# Mutating a minibinder against a DUF1667 domain-containing protein

The target is a DUF1667 domain-containing protein from Eubacteriales.

Target sequence: MSGLNTSLTCILCPMSCVLELTVEDGRVIQLSGNNCKLGPTYAEKEMINPTRTLTTTVEIEGARIARLPVKTQGEIPKSMILECIRDIGRIKVKAPIRRGEVVLENVAGTGINVIATRDLS

Starting binder sequence: SPYYNYGVDVDEDGKLHMYVQDKDGNAEEQPLSEKEKEILKKLAKENPGIEVDEFLALAAEALDEFMRNQ

Structure prediction before any mutation:
């Protein structure tokens, strides 16, 4: 018998899952799991609050084009994305705008600002 | 339409997600259509080595322009 199997219970996720290691010569040669829909990736995602940088556009007046690309200056909770889009969709800005300029503070109460990703004049 | 808006992000697996807002202000995630996928593939091909944040800005602009011209 060339390998050892050790069962590990994933204690960091709300669902119990068993990760099984096959070890040979002090090296892990196989990692397998059961009872997790997504395996190790699922367990990792359940332990963290997934966050995103959201990118969209807003209406701009007085520029050479009518839409200004914007993004959140940092990551927002995934659960807040749709509320952020609704909040951002209500704003209109006036040229000139500089890259990095804040166009909306504290989007949807997240504490994250929305900034321009382009200079537009 | 002044209320049609598109947003994009990228998840931890590298998958791009699209969000749309209708003229009533409702927002939802939608799968990319085949035409929208073609637009984004073309942008990536035209911009080799582009940083993700810059690509997402181009994507949001292109999707918004596409839908406003329908």
């Amino acid at each position: 018998m060339s390998g050892l199997n050790t069962s590990l219970t994933c204690i960091l996720c709300p669902m119990s899952c068993v990760l099984e290691l096959t070890v040979e010569d002090g090296r892990v040669i196989q990692l397998s799991g059961n009872n997790c829909k997504l395996g190790p990736t699922y367990a990792e995602k359940e332990m963290i609050n997934p966050t995103r940088t959201l990118t969209t556009t807003v209406e701009i007046e007085g520029a050479r084009i009518a839409r200004l690309p914007v993004k959140t200056q940092g990551e927002i909770p995934k659960s807040m994305i749709l509320e952020c889009i609704r909040d951002i969709g209500r704003i209109k800005v006036k040229a000139p705008i500089r890259r990095g300029e804040v166009v909306l503070e504290n989007v949807a109460g997240t504490g994250i600002n929305v900034i321009a990703t382009r200079d537009l004049s | 339409s002044p209320y049609y808006n598109y947003g994009v992000d990228v998840d931890e697996d590298g998958k791009l997600h699209m969000y749309v807002q209708d003229k009533d202000g409702n927002a939802e995630e939608q799968p990319l259509s085949e035409k929208e996928k073609e637009i984004l593939k073309k942008l990536a091909k035209e911009n080799p080595g582009i940083e993700v944040d810059e690509f997402l800005a181009l994507a949001a602009e292109a999707l918004d322009e596409f839908m406003r011209n329908q």

All structures and outcomes here are computed, so any statement about binding is a prediction, not a measurement.

## Variant 1: lysine in place of Glu61

What does reversing this charge in the binder's second helix do?

Result: The variant ranks far worse than the starting design, which remains the incumbent (the best so far). Glu61 packs against target Pro69 and forms a salt bridge with target Arg118, whereas lysine makes no lasting contact. A positive side chain is probably unwelcome near that arginine.

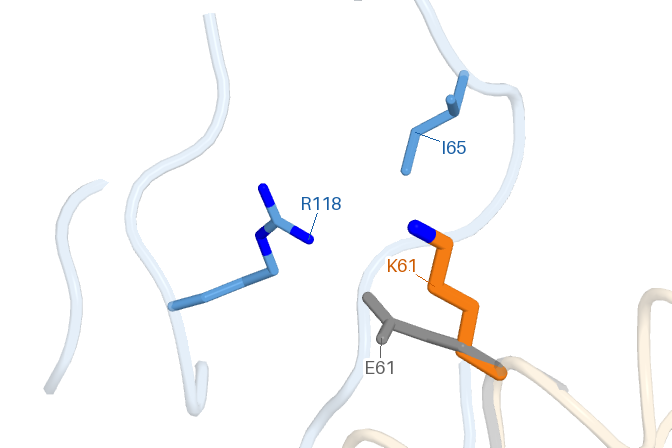
Lysine in place of Glu61 near target Ile65 and Arg118, with the old side chain gray, the new one orange and target residues blue. Only one of the repeated predictions is pictured each time, with dashes for its possible hydrogen bonds; some don't hold up in repeat predictions, and the text doesn't count them.

## Variant 2: valine in place of Glu12

How does a hydrophobic residue fare in this binder loop?

Result: It ranks worse, and the incumbent stays. Glu12 forms a salt bridge with target Arg52, while valine rests against target Glu46. Losing the charge pair is a plausible cause, although the binder also shifts on the target.

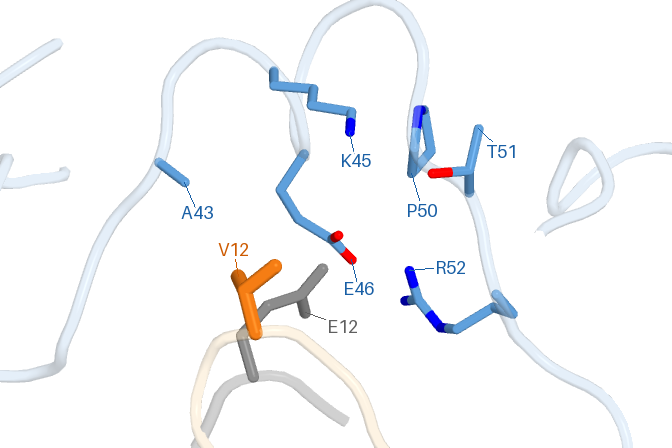
Valine in place of Glu12, with target Lys45, Glu46 and Arg52.

## Variant 3: arginine in place of Glu61

How does arginine compare with glutamate at binder position 61?

Result: This mutation ranks far worse and is dropped. Arginine reaches target Ile65 and keeps the contact with Pro69, but sets its positive charge beside target Arg118, the glutamate's former partner. Together with the lysine result, this suggests charge repulsion.

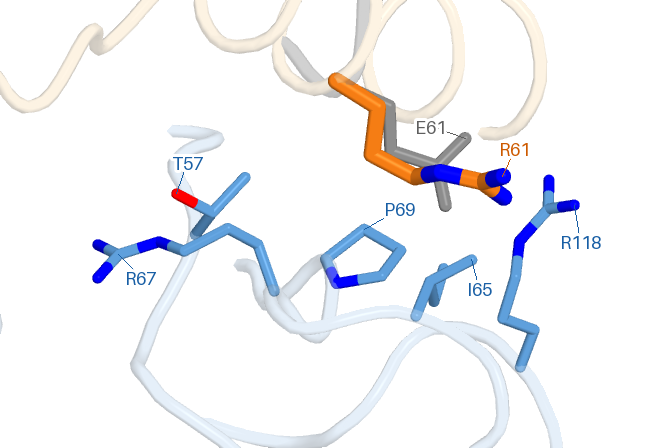
Arginine in place of Glu61, with target Ile65, Pro69 and Arg118.

## Variant 4: methionine in place of Glu61

What happens with an uncharged side chain at the same binder position?

Result: The variant ranks better and becomes the incumbent. Methionine gives up the salt bridge to target Arg118, but lies against target Thr57 and Arg67 as well as Pro69. Its flexible, nonpolar chain probably fits this patch without incurring repulsion. The salt bridge is thus dispensable, and its loss alone seems insufficient to explain the lysine and arginine outcomes.

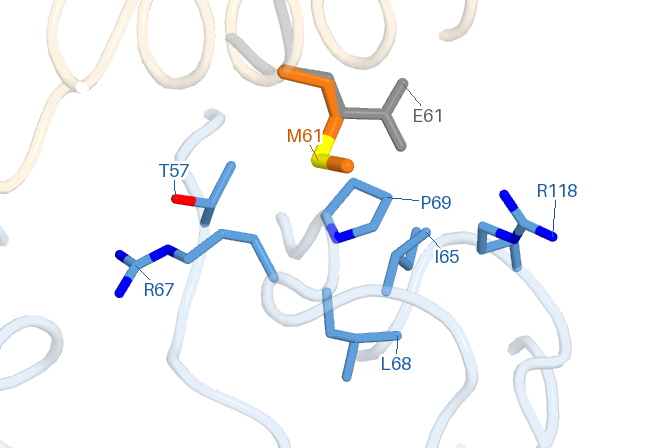
Methionine in place of Glu61, with target Thr57, Arg67, Pro69 and Arg118.

## Variant 5: lysine in place of Asp13

What follows from reversing the charge of this binder loop residue?

Result: The ranking is about the same, so the incumbent stays. Although Asp13 pairs with target Lys45 in the starting design, it has no stable partner in the incumbent. Lysine finds none either, which may explain the indifference to charge.

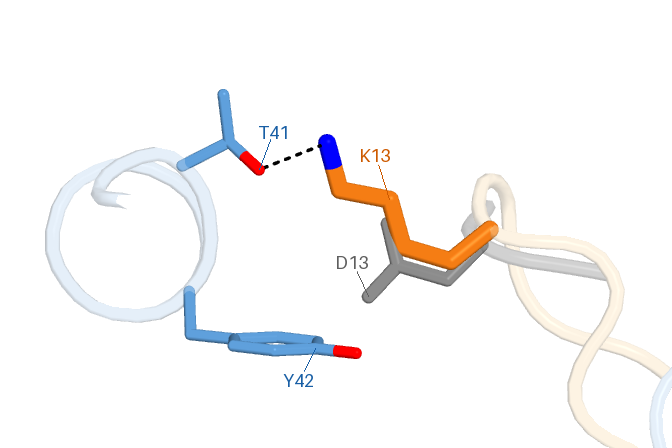
Lysine in place of Asp13, with target Thr41 and Tyr42.

## Variant 6: alanine in place of Val8

What is the effect of shortening this side chain on the binder's first strand?

Result: Alanine ranks far worse and is discarded. The backbone hydrogen bond to target Thr55 survives, but valine's packing against that residue disappears. Elsewhere, contacts come and go, and the losses include binder Ala60 against target Thr56 and the salt bridge from binder Asp64 to target Arg67. Valine favors strand structure more than alanine does, so it may also support the binder's shape.

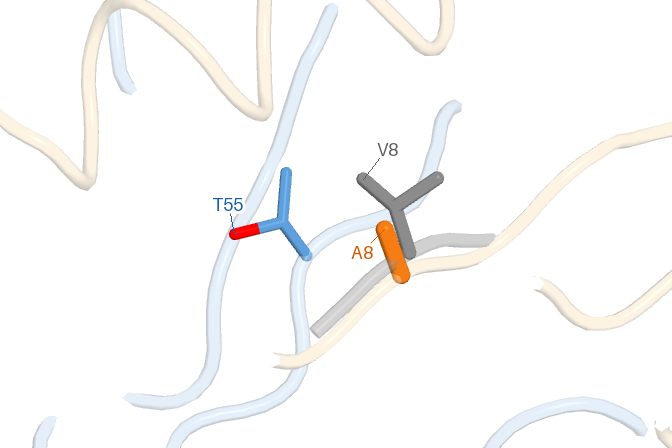
Alanine in place of Val8, with target Thr55.

## Variant 7: arginine in place of Lys37

Does the type of positive side chain matter here in the binder's first helix?

Result: The two rank about equally, and lysine is kept. Arginine settles against target Leu19, where lysine has no consistent contact, but this addition brings no clear predicted gain.

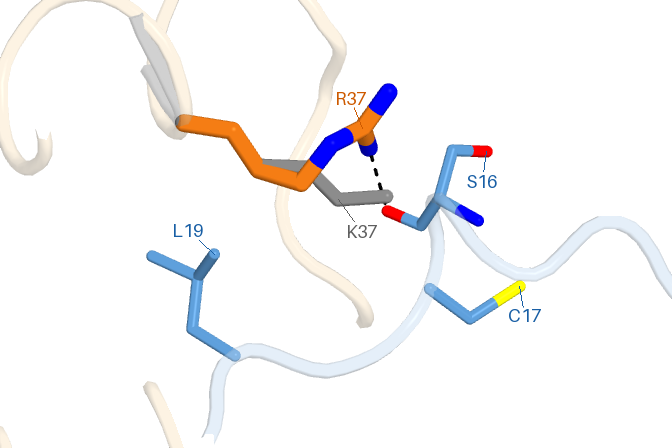
Arginine in place of Lys37, with target Ser16, Cys17 and Leu19.

## Variant 8: tryptophan in place of Phe66

What does a larger aromatic ring do in the binder's second helix?

Result: The ranking hardly moves, and the incumbent stands. Neither ring makes sustained contact with the target, which probably explains the tolerance.

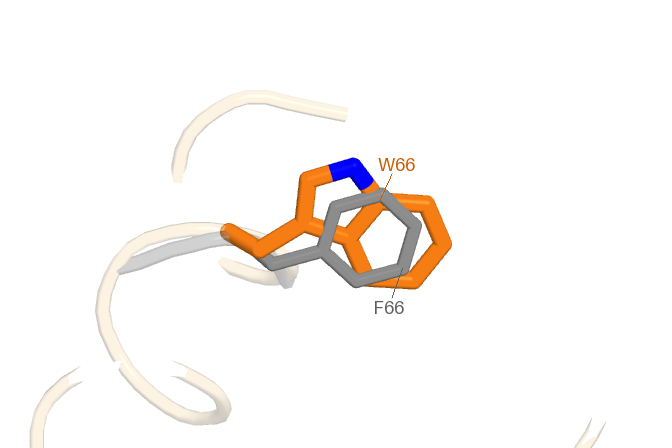
Tryptophan in place of Phe66, with no target residue near enough to draw.

## Variant 9: serine in place of Ala27

How does an added hydroxyl affect the binder's third strand?

Result: Serine ranks about level with alanine and is not adopted. Alanine touches Leu82, Ile85 and Arg86 on a target helix. Serine retains only Leu82, adding a hydrogen bond to its backbone. The new bond may offset the lost packing.

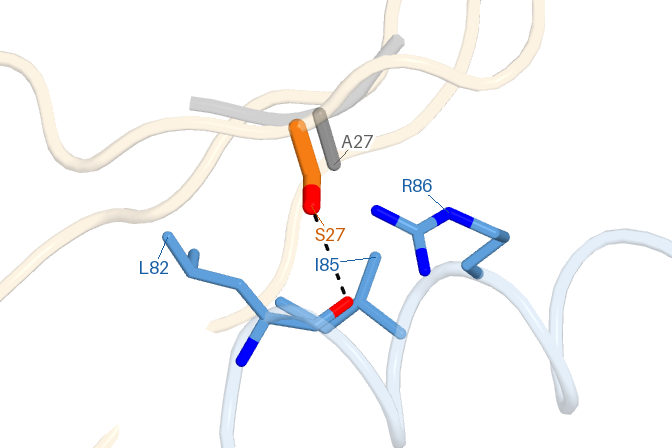
Serine in place of Ala27, with target Leu82, Ile85 and Arg86.

## Variant 10: glutamate in place of Asp53

Does the length of this acidic residue in the binder's second helix matter?

Result: The variant ranks much the same, leaving the incumbent in place. Both acids form a salt bridge with target Lys71, whose flexible side chain can presumably accommodate either reach.

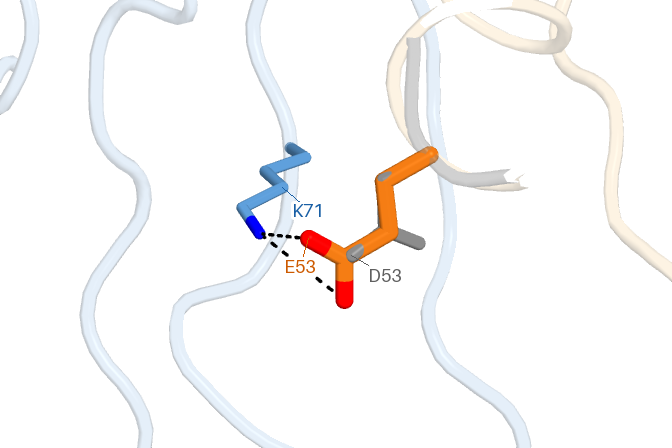
Glutamate in place of Asp53, with target Lys71.

## Variant 11: alanine in place of Gly7

What does adding a methyl group do on the binder's first strand?

Result: This variant ranks better and takes over as the incumbent, carrying Ala7 and Met61. Glycine only grazes target Leu54, Thr55, Thr56 and Ile85, while alanine sits against Thr56 and Ile85. The methyl probably fills a small gap and may steady the strand.

Binder Gln21 also gains a hydrogen bond to the backbone of target Ile85, while binder Val8 and Ala27 lose their packing on target Thr55 and Leu82, respectively. That cautions against blaming the Thr55 contact alone for the outcome with alanine at position 8.

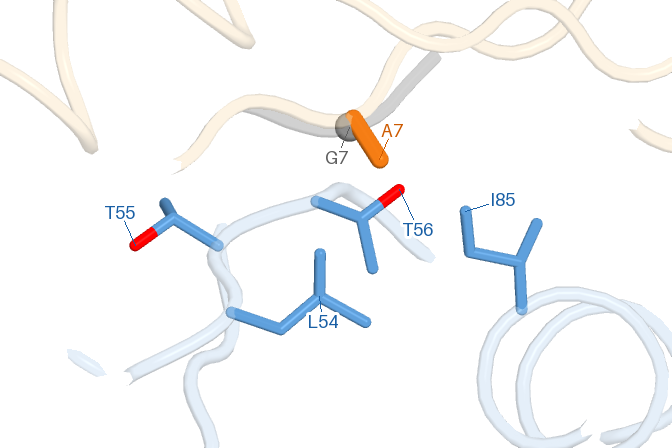
Alanine in place of Gly7, with target Leu54, Thr55, Thr56 and Ile85.

## Variant 12: arginine in place of Lys37

How does this mutation behave now that the binder carries Ala7?

Result: Once again it ranks about the same and is left out. In this incumbent, lysine hydrogen-bonds to the backbone of target Ser16 and lies against Ser16 and Leu19. Arginine instead contacts target Cys17 and Leu19, apparently an even trade.

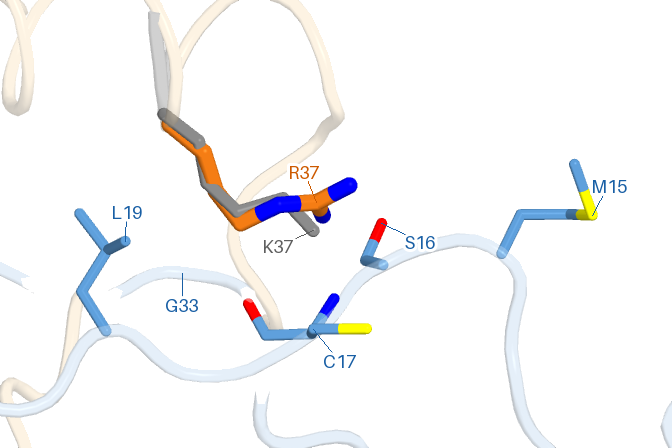
Arginine in place of Lys37, with target Ser16, Cys17 and Leu19.

## Variant 13: proline in place of Gly14

What happens when a rigid residue opens the binder's second strand?

Result: Proline ranks far worse, so glycine stays. The backbone hydrogen bond with target Leu21 persists, and proline adds packing against that residue, so the contacts do not explain the drop. Its ring may forbid a backbone shape that glycine adopts easily.

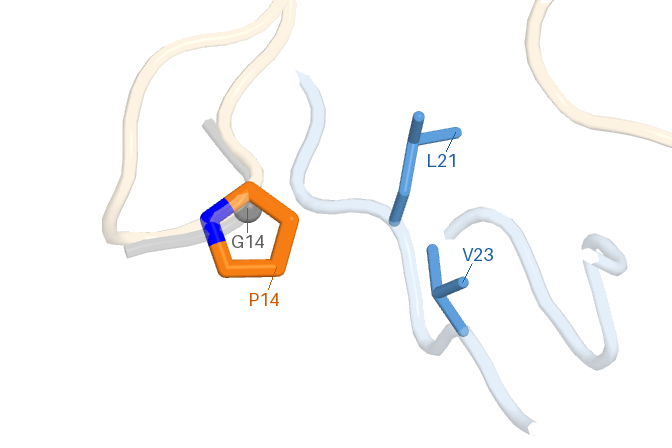
Proline in place of Gly14, with target Leu21 and Val23.

## Variant 14: valine in place of Ile50

What comes of trimming a carbon from this binder loop residue?

Result: The ranking is essentially unchanged, and the incumbent holds. Both residues pack against target Val28 and share a backbone hydrogen bond with it, so either branched side chain seems adequate.

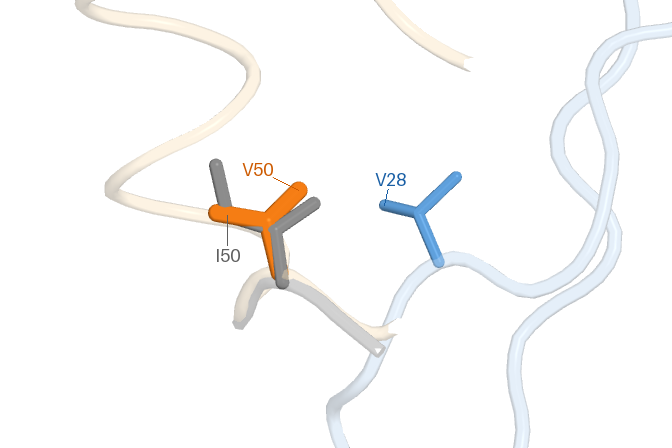
Valine in place of Ile50, with target Val28.

## Variant 15: isoleucine in place of Leu56

Does moving a side-chain branch matter in the binder's second helix?

Result: The mutation ranks far worse and is not kept. Both isomers lie against target Thr55, and the variant even gains contacts elsewhere, so these offer no explanation. Isoleucine branches closer to the backbone, which may suit the helix or the local packing less well.

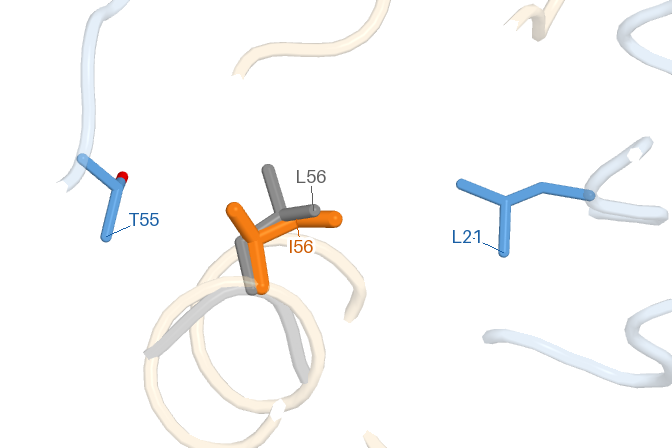
Isoleucine in place of Leu56, with target Leu21 and Thr55.

## Variant 16: threonine in place of Asp64

What does removing this negative charge from the binder's second helix do?

Result: Threonine ranks about the same, and aspartate remains. Both merely brush target Thr57 and Arg67. The starting design's salt bridge from Asp64 to Arg67 is already absent in the incumbent, so there is probably little to lose.

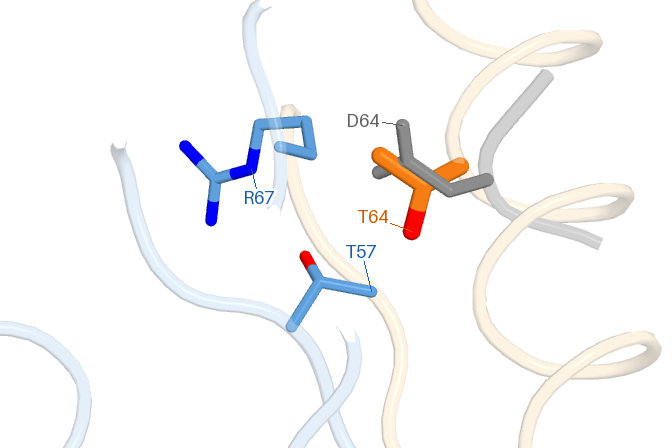
Threonine in place of Asp64, with target Thr57 and Arg67.

## The final design

The best design is variant 11, with alanine in place of Gly7 and methionine in place of Glu61. It ranks better than the starting design, and its interface is predicted with confidence.

Final binder sequence: SPYYNYAVDVDEDGKLHMYVQDKDGNAEEQPLSEKEKEILKKLAKENPGIEVDEFLALAAMALDEFMRNQ

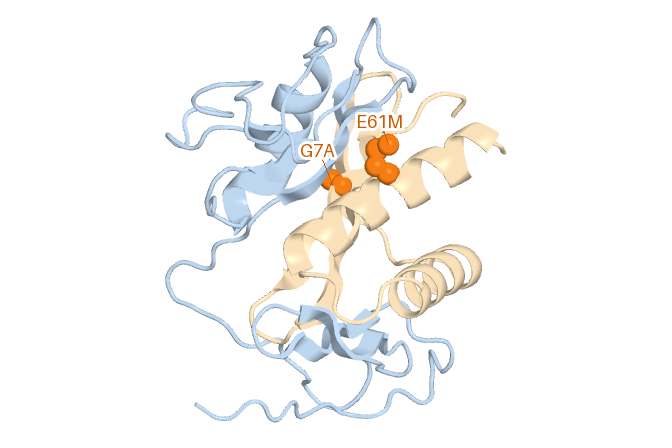
The final complex, with the target pale blue, the binder pale orange and the mutated side chains as orange spheres.

## What the predictions favor against this target

The modelled interface rests on backbone pairing and close packing. Binder Tyr6 and Val8 make backbone hydrogen bonds to target Thr56 and Thr55, while binder Gly14, Leu16, Ile50 and Val52 pair with target Leu21, Leu19, Val28 and Gly26, respectively. Binder Asn5 hydrogen-bonds to target Thr56, Thr57 and Arg67, and binder Tyr19 covers target Leu54, Ile81, Leu82 and Ile85, though neither side chain is varied here.

The predictions favor a small nonpolar side chain at binder position 7, against target Thr56 and Ile85, and uncharged, flexible methionine at 61, beside target Pro69. They also favor keeping valine at 8, glycine at 14, leucine at 56 and glutamate at 12, opposite target Arg52. Either acid serves at binder position 53, facing target Lys71, and either isoleucine or valine at 50. The mutations tried at binder positions 13, 27, 37, 64 and 66 make little difference.

The changes predicted to be most costly are a positive charge at binder position 61, near target Arg118, alanine at 8, proline at 14 and isoleucine at 56. Valine at 12 is also best avoided.